# Editing a minibinder against a TauD/TfdA-like protein

A histidine, able both to pack against a neighbour and to hydrogen-bond with it, sits on a strand of the target, a TauD/TfdA-like domain-containing protein from Streptosporangiales. Beside it lie nonpolar side chains, bordered by arginines and a lysine.

Target sequence: MKDELAVCGFAIMDDEVVPEIAGRWGSPQAIISRERDDSWSLSGTYGLKAFPWHTEGAISSRPPRWIVLRALSIPQTTHTELLDPDPPLLAGLRRTVLRAVDRAGRVRHLPAALPKGGRWRIRWDPRTCVPQIGLSLEEVDARAPTATIEWREGRVAILDNARLLHRRPAVPAGRVLERTYVWSE

Starting 66-residue minibinder: MDKIEIVMLAIELLILVEEAGGDASDLEDEVDDLVENVDDMSIDEAKKILKKLIKEAKKIIKKAKQ

Computed backbone of the complex, before any changes:
Amino acid sequence: MKDELAVCGFAIMDDEVVPEIAGRWGSPQAIISRERDDSWSLSGTYGLKAFPWHTEGAISSRPPRWIVLRALSIPQTTHTELLDPDPPLLAGLRRTVLRAVDRAGRVRHLPAALPKGGRWRIRWDPRTCVPQIGLSLEEVDARAPTATIEWREGRVAILDNARLLHRRPAVPAGRVLERTYVWSE
Amino acid sequence: MDKIEIVMLAIELLILVEEAGGDASDLEDEVDDLVENVDDMSIDEAKKILKKLIKEAKKIIKKAKQ
């Protein structure tokens, strides 16, 4: 598991409790796909529609390092796609300025790639942080996944949120994933 | 060093100030001006602004750690 995280940026386990990863663990949150009877809900859930490439907490100055996903209910085949930036994409991200507006209405400029201890910490979420200089939304949207998590009940995945982007296609109703954030010290 | 690299370093300074617990508000205004005007600057003008920002960031970080 630890070797897979270092090499691939993610690890998959079945029917096992995730070993403790160093960091501050947030509370688990159920992410439930639902049909259109959610018409009045303004929750953070996108319902059944596809999500674009993104990282979690992109607008935050300190995004979570790890995302832990546990498949609680998988009534139909579904997956999550992963993108591990190749050198050209990373080079483009290193030259990309994102524009975000915080809750107070102030404009912030954020790097899509921040140097950190010999590595790059990636930030990308077109819903909250719009590229102003560098790579366009279209250039990143066009990138093919480099890996896929096929979900089944009891499956757990750990994602390096500082390295990988993730997305999903449109999903059938009734999928439940439990998501937990882990912040590094 | 090209103008985009200068902008990226300037933005990195803001994050370093925030991580040190410093008040980045004035520095942020200057970085925002740089971002909005960089296309109309020479490389030498952008470098001069970055040198000023580095000096300002160092003062803020030093003060925050006292």

Every structure and binding outcome here is computed, not measured.

The binder's first helix lays I4, M8, I11 and I15 against the site, while its second meets the histidine, target H109. Each variant edits the parent sequence, meaning the best design so far. Residues belong to the binder unless marked as the target's.

## I4V and M8Q

Q: I4 rests against target R95 and I133, and M8 against target R95, T96 and P111. In which direction do I4V and M8Q push predicted binding?

A: Sharply downward. V4 keeps the same partners, while Q8 hydrogen-bonds to the backbone of target R94 and T96. Polar bonds may be a poor exchange for nonpolar packing here, though neither edit is tested alone.

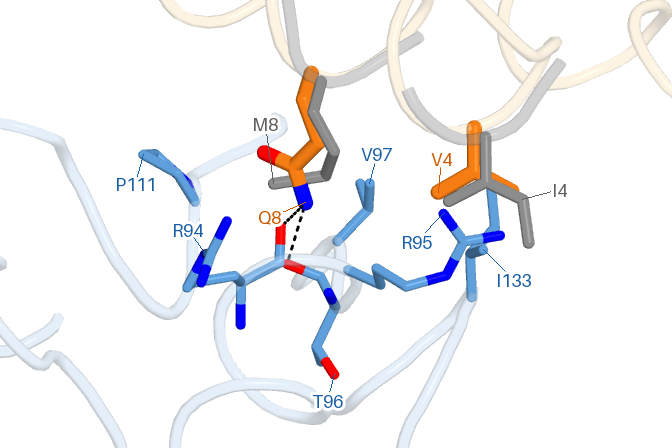
M8Q and I4V near target R95, T96, P111 and I133, with old side chains gray, new ones orange and target residues blue. Only one of the repeated predictions is pictured each time, with dashes for its possible hydrogen bonds; the description keeps to bonds found in a majority of the models.

## D2L, E19F and E28A

Q: Loop residue D2 and first-helix E19 form salt bridges with target R95 and K116, respectively; second-helix E28 grazes target V107 and R108. Are D2L, E19F and E28A likely to harm binding?

A: Yes, they are predicted to be very harmful. No reliable binding arrangement emerges. Removing these acids plausibly weakens attraction to a positively charged site.

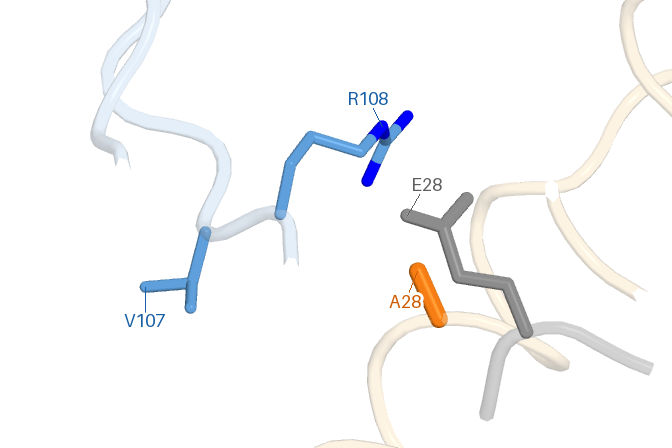
E28A beside target V107 and R108.

## E12K, E19R and E28K

Q: First-helix E12 touches target P115, E19 pairs with target K116, and E28 skims target V107 and R108. True or false: E12K, E19R and E28K would cost the binder some predicted binding.

A: True, much is lost. The binder cannot be placed with confidence, perhaps because its new positive charges repel the target's.

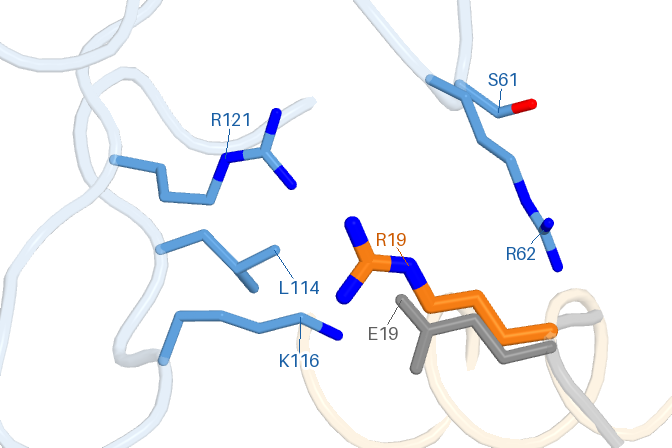
E19R overlaid on the parent's pose, near target R62, K116 and R121.

## D2P, I4L and E36N

Q: D2 pairs with target R95, I4 contacts target R95 and I133, and second-helix E36 hydrogen-bonds to target Q132. Do D2P, I4L and E36N rate as positive, negative or null for predicted affinity?

A: Strongly negative, most likely. The binder shifts, L4 moves to target V97, and P2 and N36 lack stable partners. M8 also loses target T96, and D32 its hydrogen bond to target H109, suggesting that the disturbance spreads across both helices.

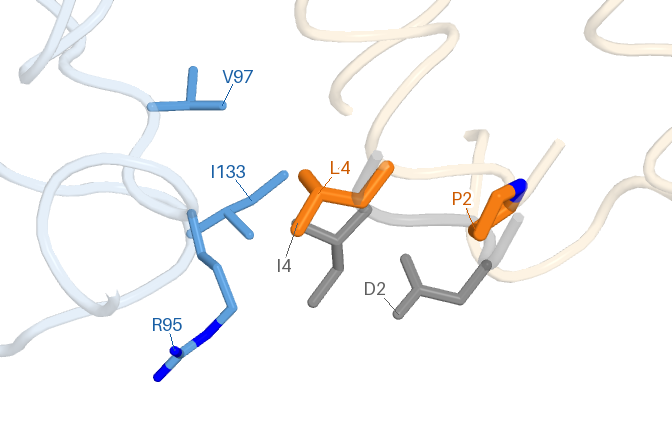
I4L and D2P with target R95, V97 and I133.

## I4Q, E5Q and E19M

Q: In the first helix, I4 meets target R95 and I133, E5 brushes target R95, and E19 pairs with target K116. Which way do I4Q, E5Q and E19M push modelled binding?

A: Far downward. No dependable pose appears. Losing both a nonpolar contact and negative charge may be responsible.

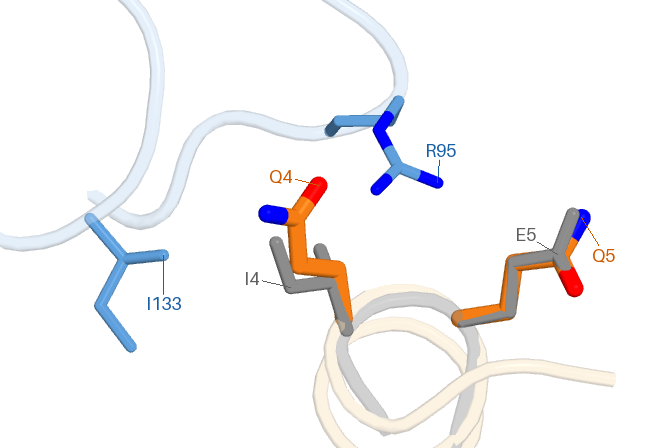
I4Q and E5Q overlaid on the parent's pose, beside target R95 and I133.

## E18I, E19K and D32E

Q: First-helix E18 and E19 form salt bridges with target R108 and K116, while second-helix D32 touches and hydrogen-bonds to target H109. Are E18I, E19K and D32E likely to harm binding?

A: Yes, weaker binding is predicted. The binder sits differently: I18 meets target P115, K19 has no lasting partner, and E32 touches target L114 and pairs with target K116 and R121. These new contacts apparently fail to make up for the old ones.

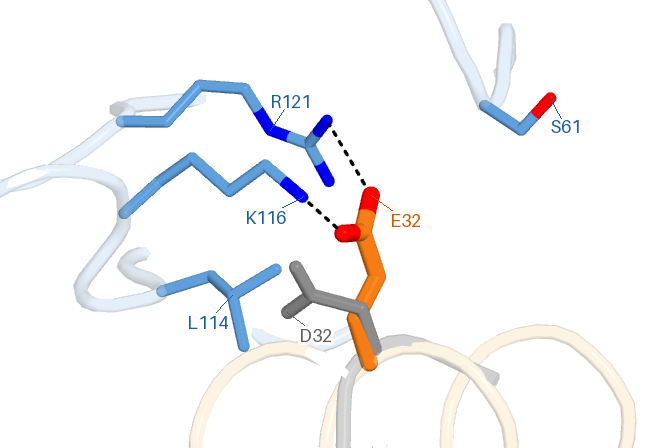
D32E near target L114, K116 and R121, with the parent overlaid on the new pose.

## M8R, E12R and E19A

Q: M8 lies against target R95, T96 and P111, E12 touches target P115, and E19 pairs with target K116. True or false: M8R, E12R and E19A would cost predicted binding.

A: False; it is roughly retained, though the parent sequence stays. In a different pose, R8 contacts target I133, while R12 and A19 hold nothing steadily. The contacts do not explain this tolerance.

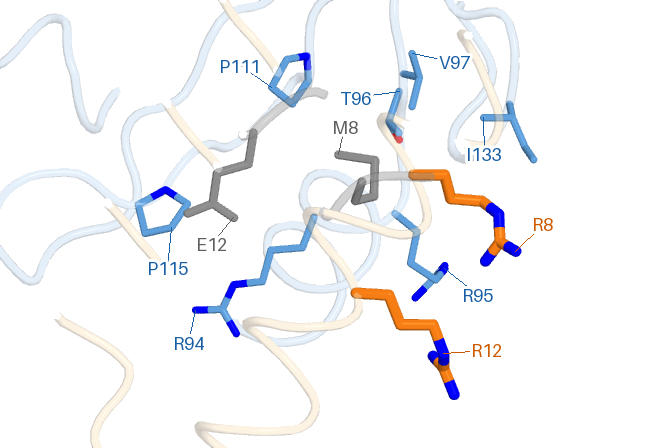
M8R and E12R with target R95, P111, P115 and I133.

## I4W and E36Y

Q: I4 sits against target R95 and I133, and E36 hydrogen-bonds to target Q132. Are I4W and E36Y positive, negative or null for computed affinity?

A: Negative, by a wide margin. The binder relocates, bringing W4 to target V97 and H109. Y36 contacts target S60, S61 and L110, hydrogen-bonding to target R123 and the target S60 backbone. The rings may be too bulky for the original arrangement.

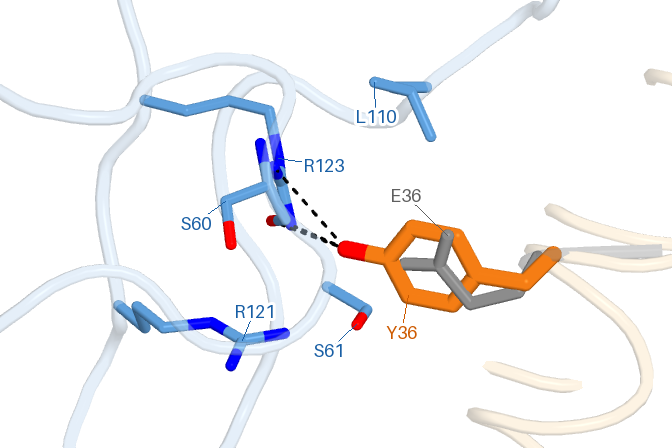
E36Y near target S60, S61, L110 and R123, with the parent overlaid on the new pose.

## D2E and E19K

Q: D2 and E19 form salt bridges with target R95 and K116. In which direction do D2E and E19K push predicted binding?

A: Downward. The pose changes, and neither new side chain finds a steady partner. Lengthening one acid and reversing the other's charge plausibly disrupts the pairings that orient the first helix.

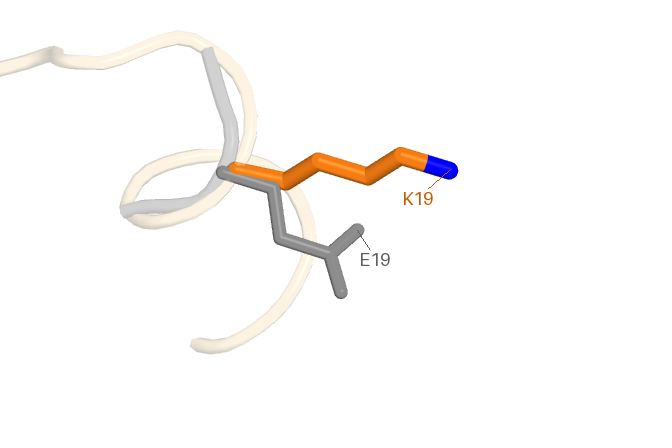
E19K with the parent overlaid on the new pose and no target residue within drawing range.

## I15V and E36D

Q: First-helix I15 touches target P111 and L114, and E36 hydrogen-bonds to target Q132. Are I15V and E36D likely to harm binding?

A: No, they are predicted to be about neutral, and are not carried forward. V15 keeps only target L114, D36 still reaches target Q132, and I11 loses target H109 and L110. Preserving each side chain's chemistry may make the shortening tolerable.

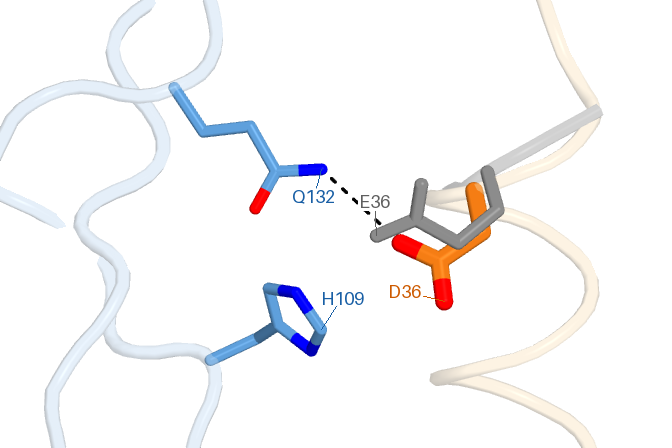
E36D beside target H109 and Q132.

## E12Y and V35I

Q: E12 rests on target P115, and second-helix V35 on target H109. True or false: E12Y and V35I would cost modelled binding.

A: True, and the loss is large. The binder adopts another pose, with I35 on target P111 and Y12 lacking a stable contact. Added bulk may upset the fit, but the edits' effects cannot be separated.

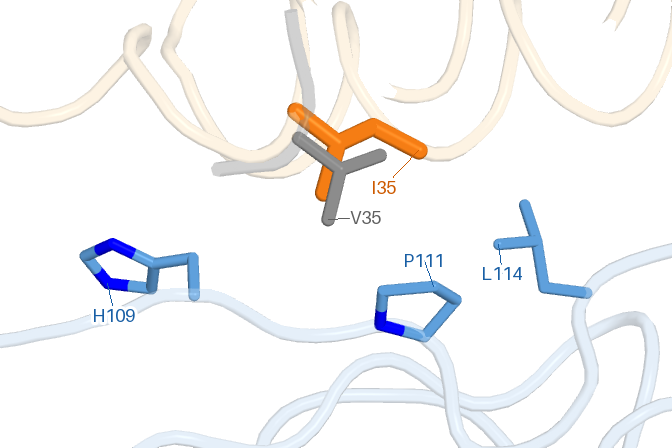
V35I near target H109, P111 and L114, with the parent overlaid on the new pose.

## I4V, A24I and E28Q

Q: I4 contacts target R95 and I133, second-helix A24 has no regular target partner, and E28 grazes target V107 and R108. Do I4V, A24I and E28Q rate as positive, negative or null for predicted affinity?

A: Positive, most likely, and this variant becomes the parent sequence. V4 keeps the same neighbours, I24 stays off the interface, and Q28 hydrogen-bonds to the target V107 backbone, while I11 loses target H109. Glutamine's amide can donate a hydrogen bond where glutamate cannot, which may help, although no edit is isolated.

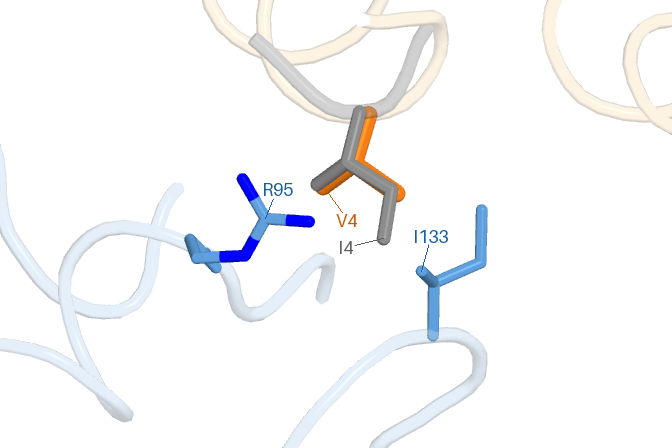
I4V beside target R95 and I133.

## I11L and E12Y

Q: First-helix I11 now touches target V97, L110 and P111, and E12 touches target L114 and P115. Which way do I11L and E12Y push computed binding?

A: Upward, so both join the parent sequence. L11 contacts target V97, H109 and P111. Y12 covers target P111, L114 and P115 and hydrogen-bonds to the target A113 backbone. E18 gains a hydrogen bond to target S61 and E19 leans on target R62, while Q28 loses its backbone bond.

Tyrosine's ring and hydroxyl seem suited to this proline-rich patch. Since E12Y fares poorly alongside V35I, any benefit probably depends on the surrounding sequence.

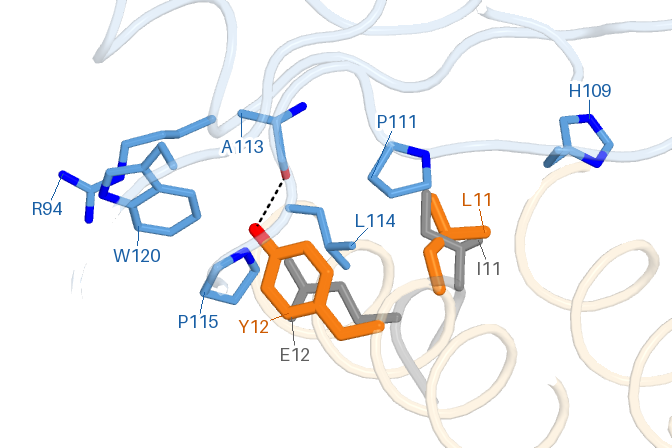
E12Y and I11L with target H109, P111, A113, L114 and P115.

## M8S and E19D

Q: M8 contacts target R95, T96 and P111. E19 pairs with target K116 and meets target R62 through packing and a backbone hydrogen bond. Are M8S and E19D likely to harm binding?

A: Yes, severe harm is predicted. No trustworthy pose emerges. Both replacements are shorter and may fail to reach their partners, even though D19 keeps the charge.

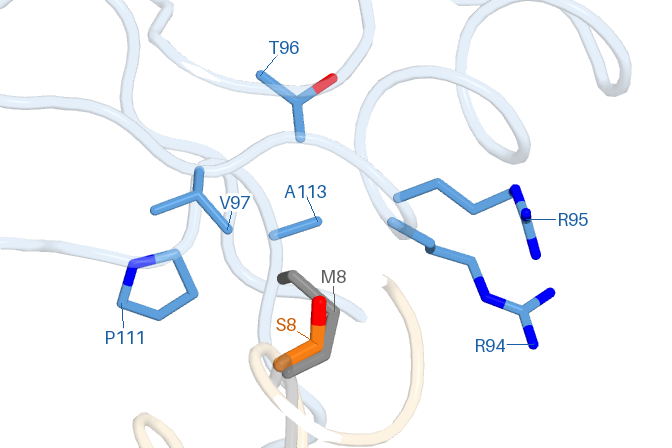
M8S near target R95, T96 and P111.

## V4I and M8W

Q: V4 touches target R95 and I133, and M8 touches target R95, T96 and P111. True or false: V4I and M8W would cost predicted binding.

A: True, a great deal is lost. I4 keeps the same partners, but W8 turns to target P115 and W120 and hydrogen-bonds to the target A113 backbone. Y12 loses target P111, and E18 loses target S61 and R108. D32 gains packing against target R108, and E36 a salt bridge with target R99, apparently too little to offset possible crowding near Y12.

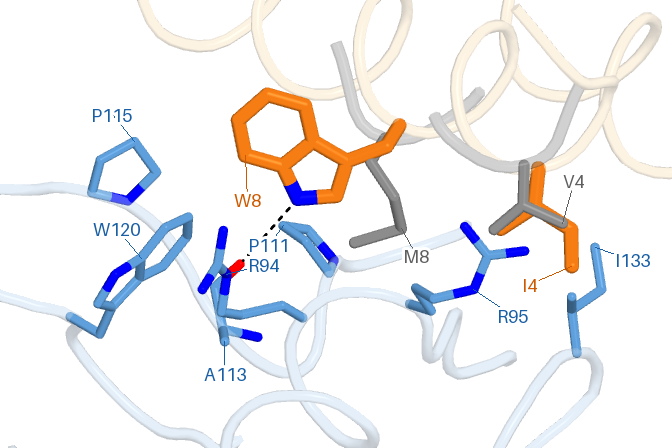
M8W and V4I with target R95, A113, P115, W120 and I133.

## I15P and D32Y

Q: I15 lies on target P111 and L114, while D32 hydrogen-bonds to the side chain and backbone of target H109. Are I15P and D32Y positive, negative or null for expected affinity?

A: Strongly negative, most likely. The binder finds no convincing placement. Proline may distort the first helix, and tyrosine probably cannot reproduce aspartate's compact hydrogen bonding.

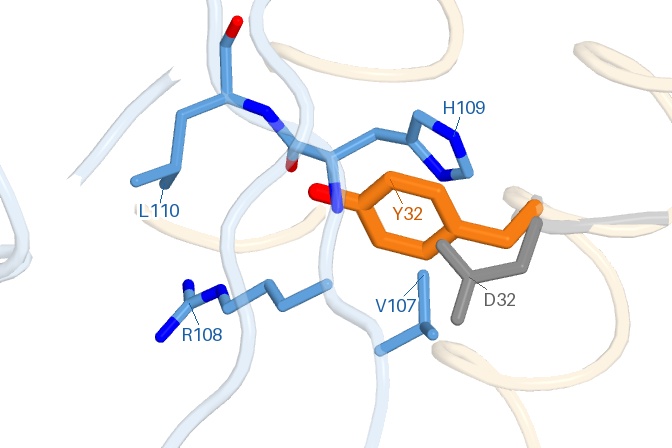
D32Y overlaid on the parent's pose, near target V107, R108, H109 and L110.

## What this target wants from a binder

The best design carries I4V, I11L, E12Y, A24I and E28Q. Its predicted binding is far better than the starting design's, and its interface is confidently modelled.

Final sequence: MDKVEIVMLALYLLILVEEAGGDISDLQDEVDDLVENVDDMSIDEAKKILKKLIKEAKKIIKKAKQ

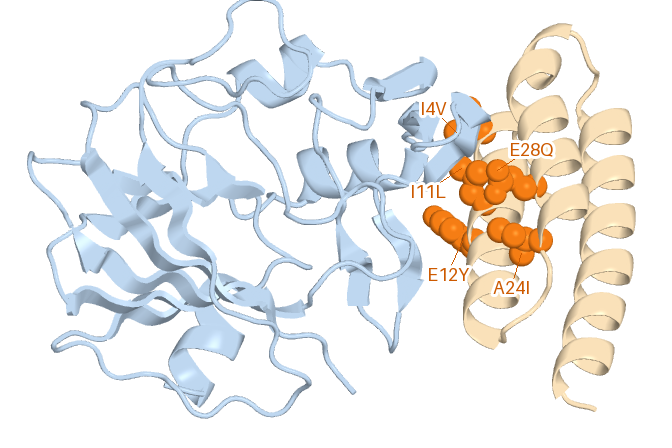
The final complex, with the target pale blue, the binder pale orange and side chains differing from the start as orange spheres.

The predictions favor a first helix with moderately sized nonpolar side chains: V4 against target R95 and I133, and M8, L11 and I15 around target P111. In that setting, they favor aromatic Y12 across target P111, L114 and P115.

Around this core, they favor acids at D2, E18 and E19, facing target R95, R108 and K116. On the second helix, neutral Q28 rests against target R108, while compact V35 and hydrogen-bonding D32 and E36 surround target H109.

The predictions argue against combinations that put tryptophan at binder position 4 or 8, glutamine or serine at 8, or proline within the first helix. Stripping several acids usually fares badly too, although one such variant holds level in another pose. Because every variant combines edits, these preferences are best read together.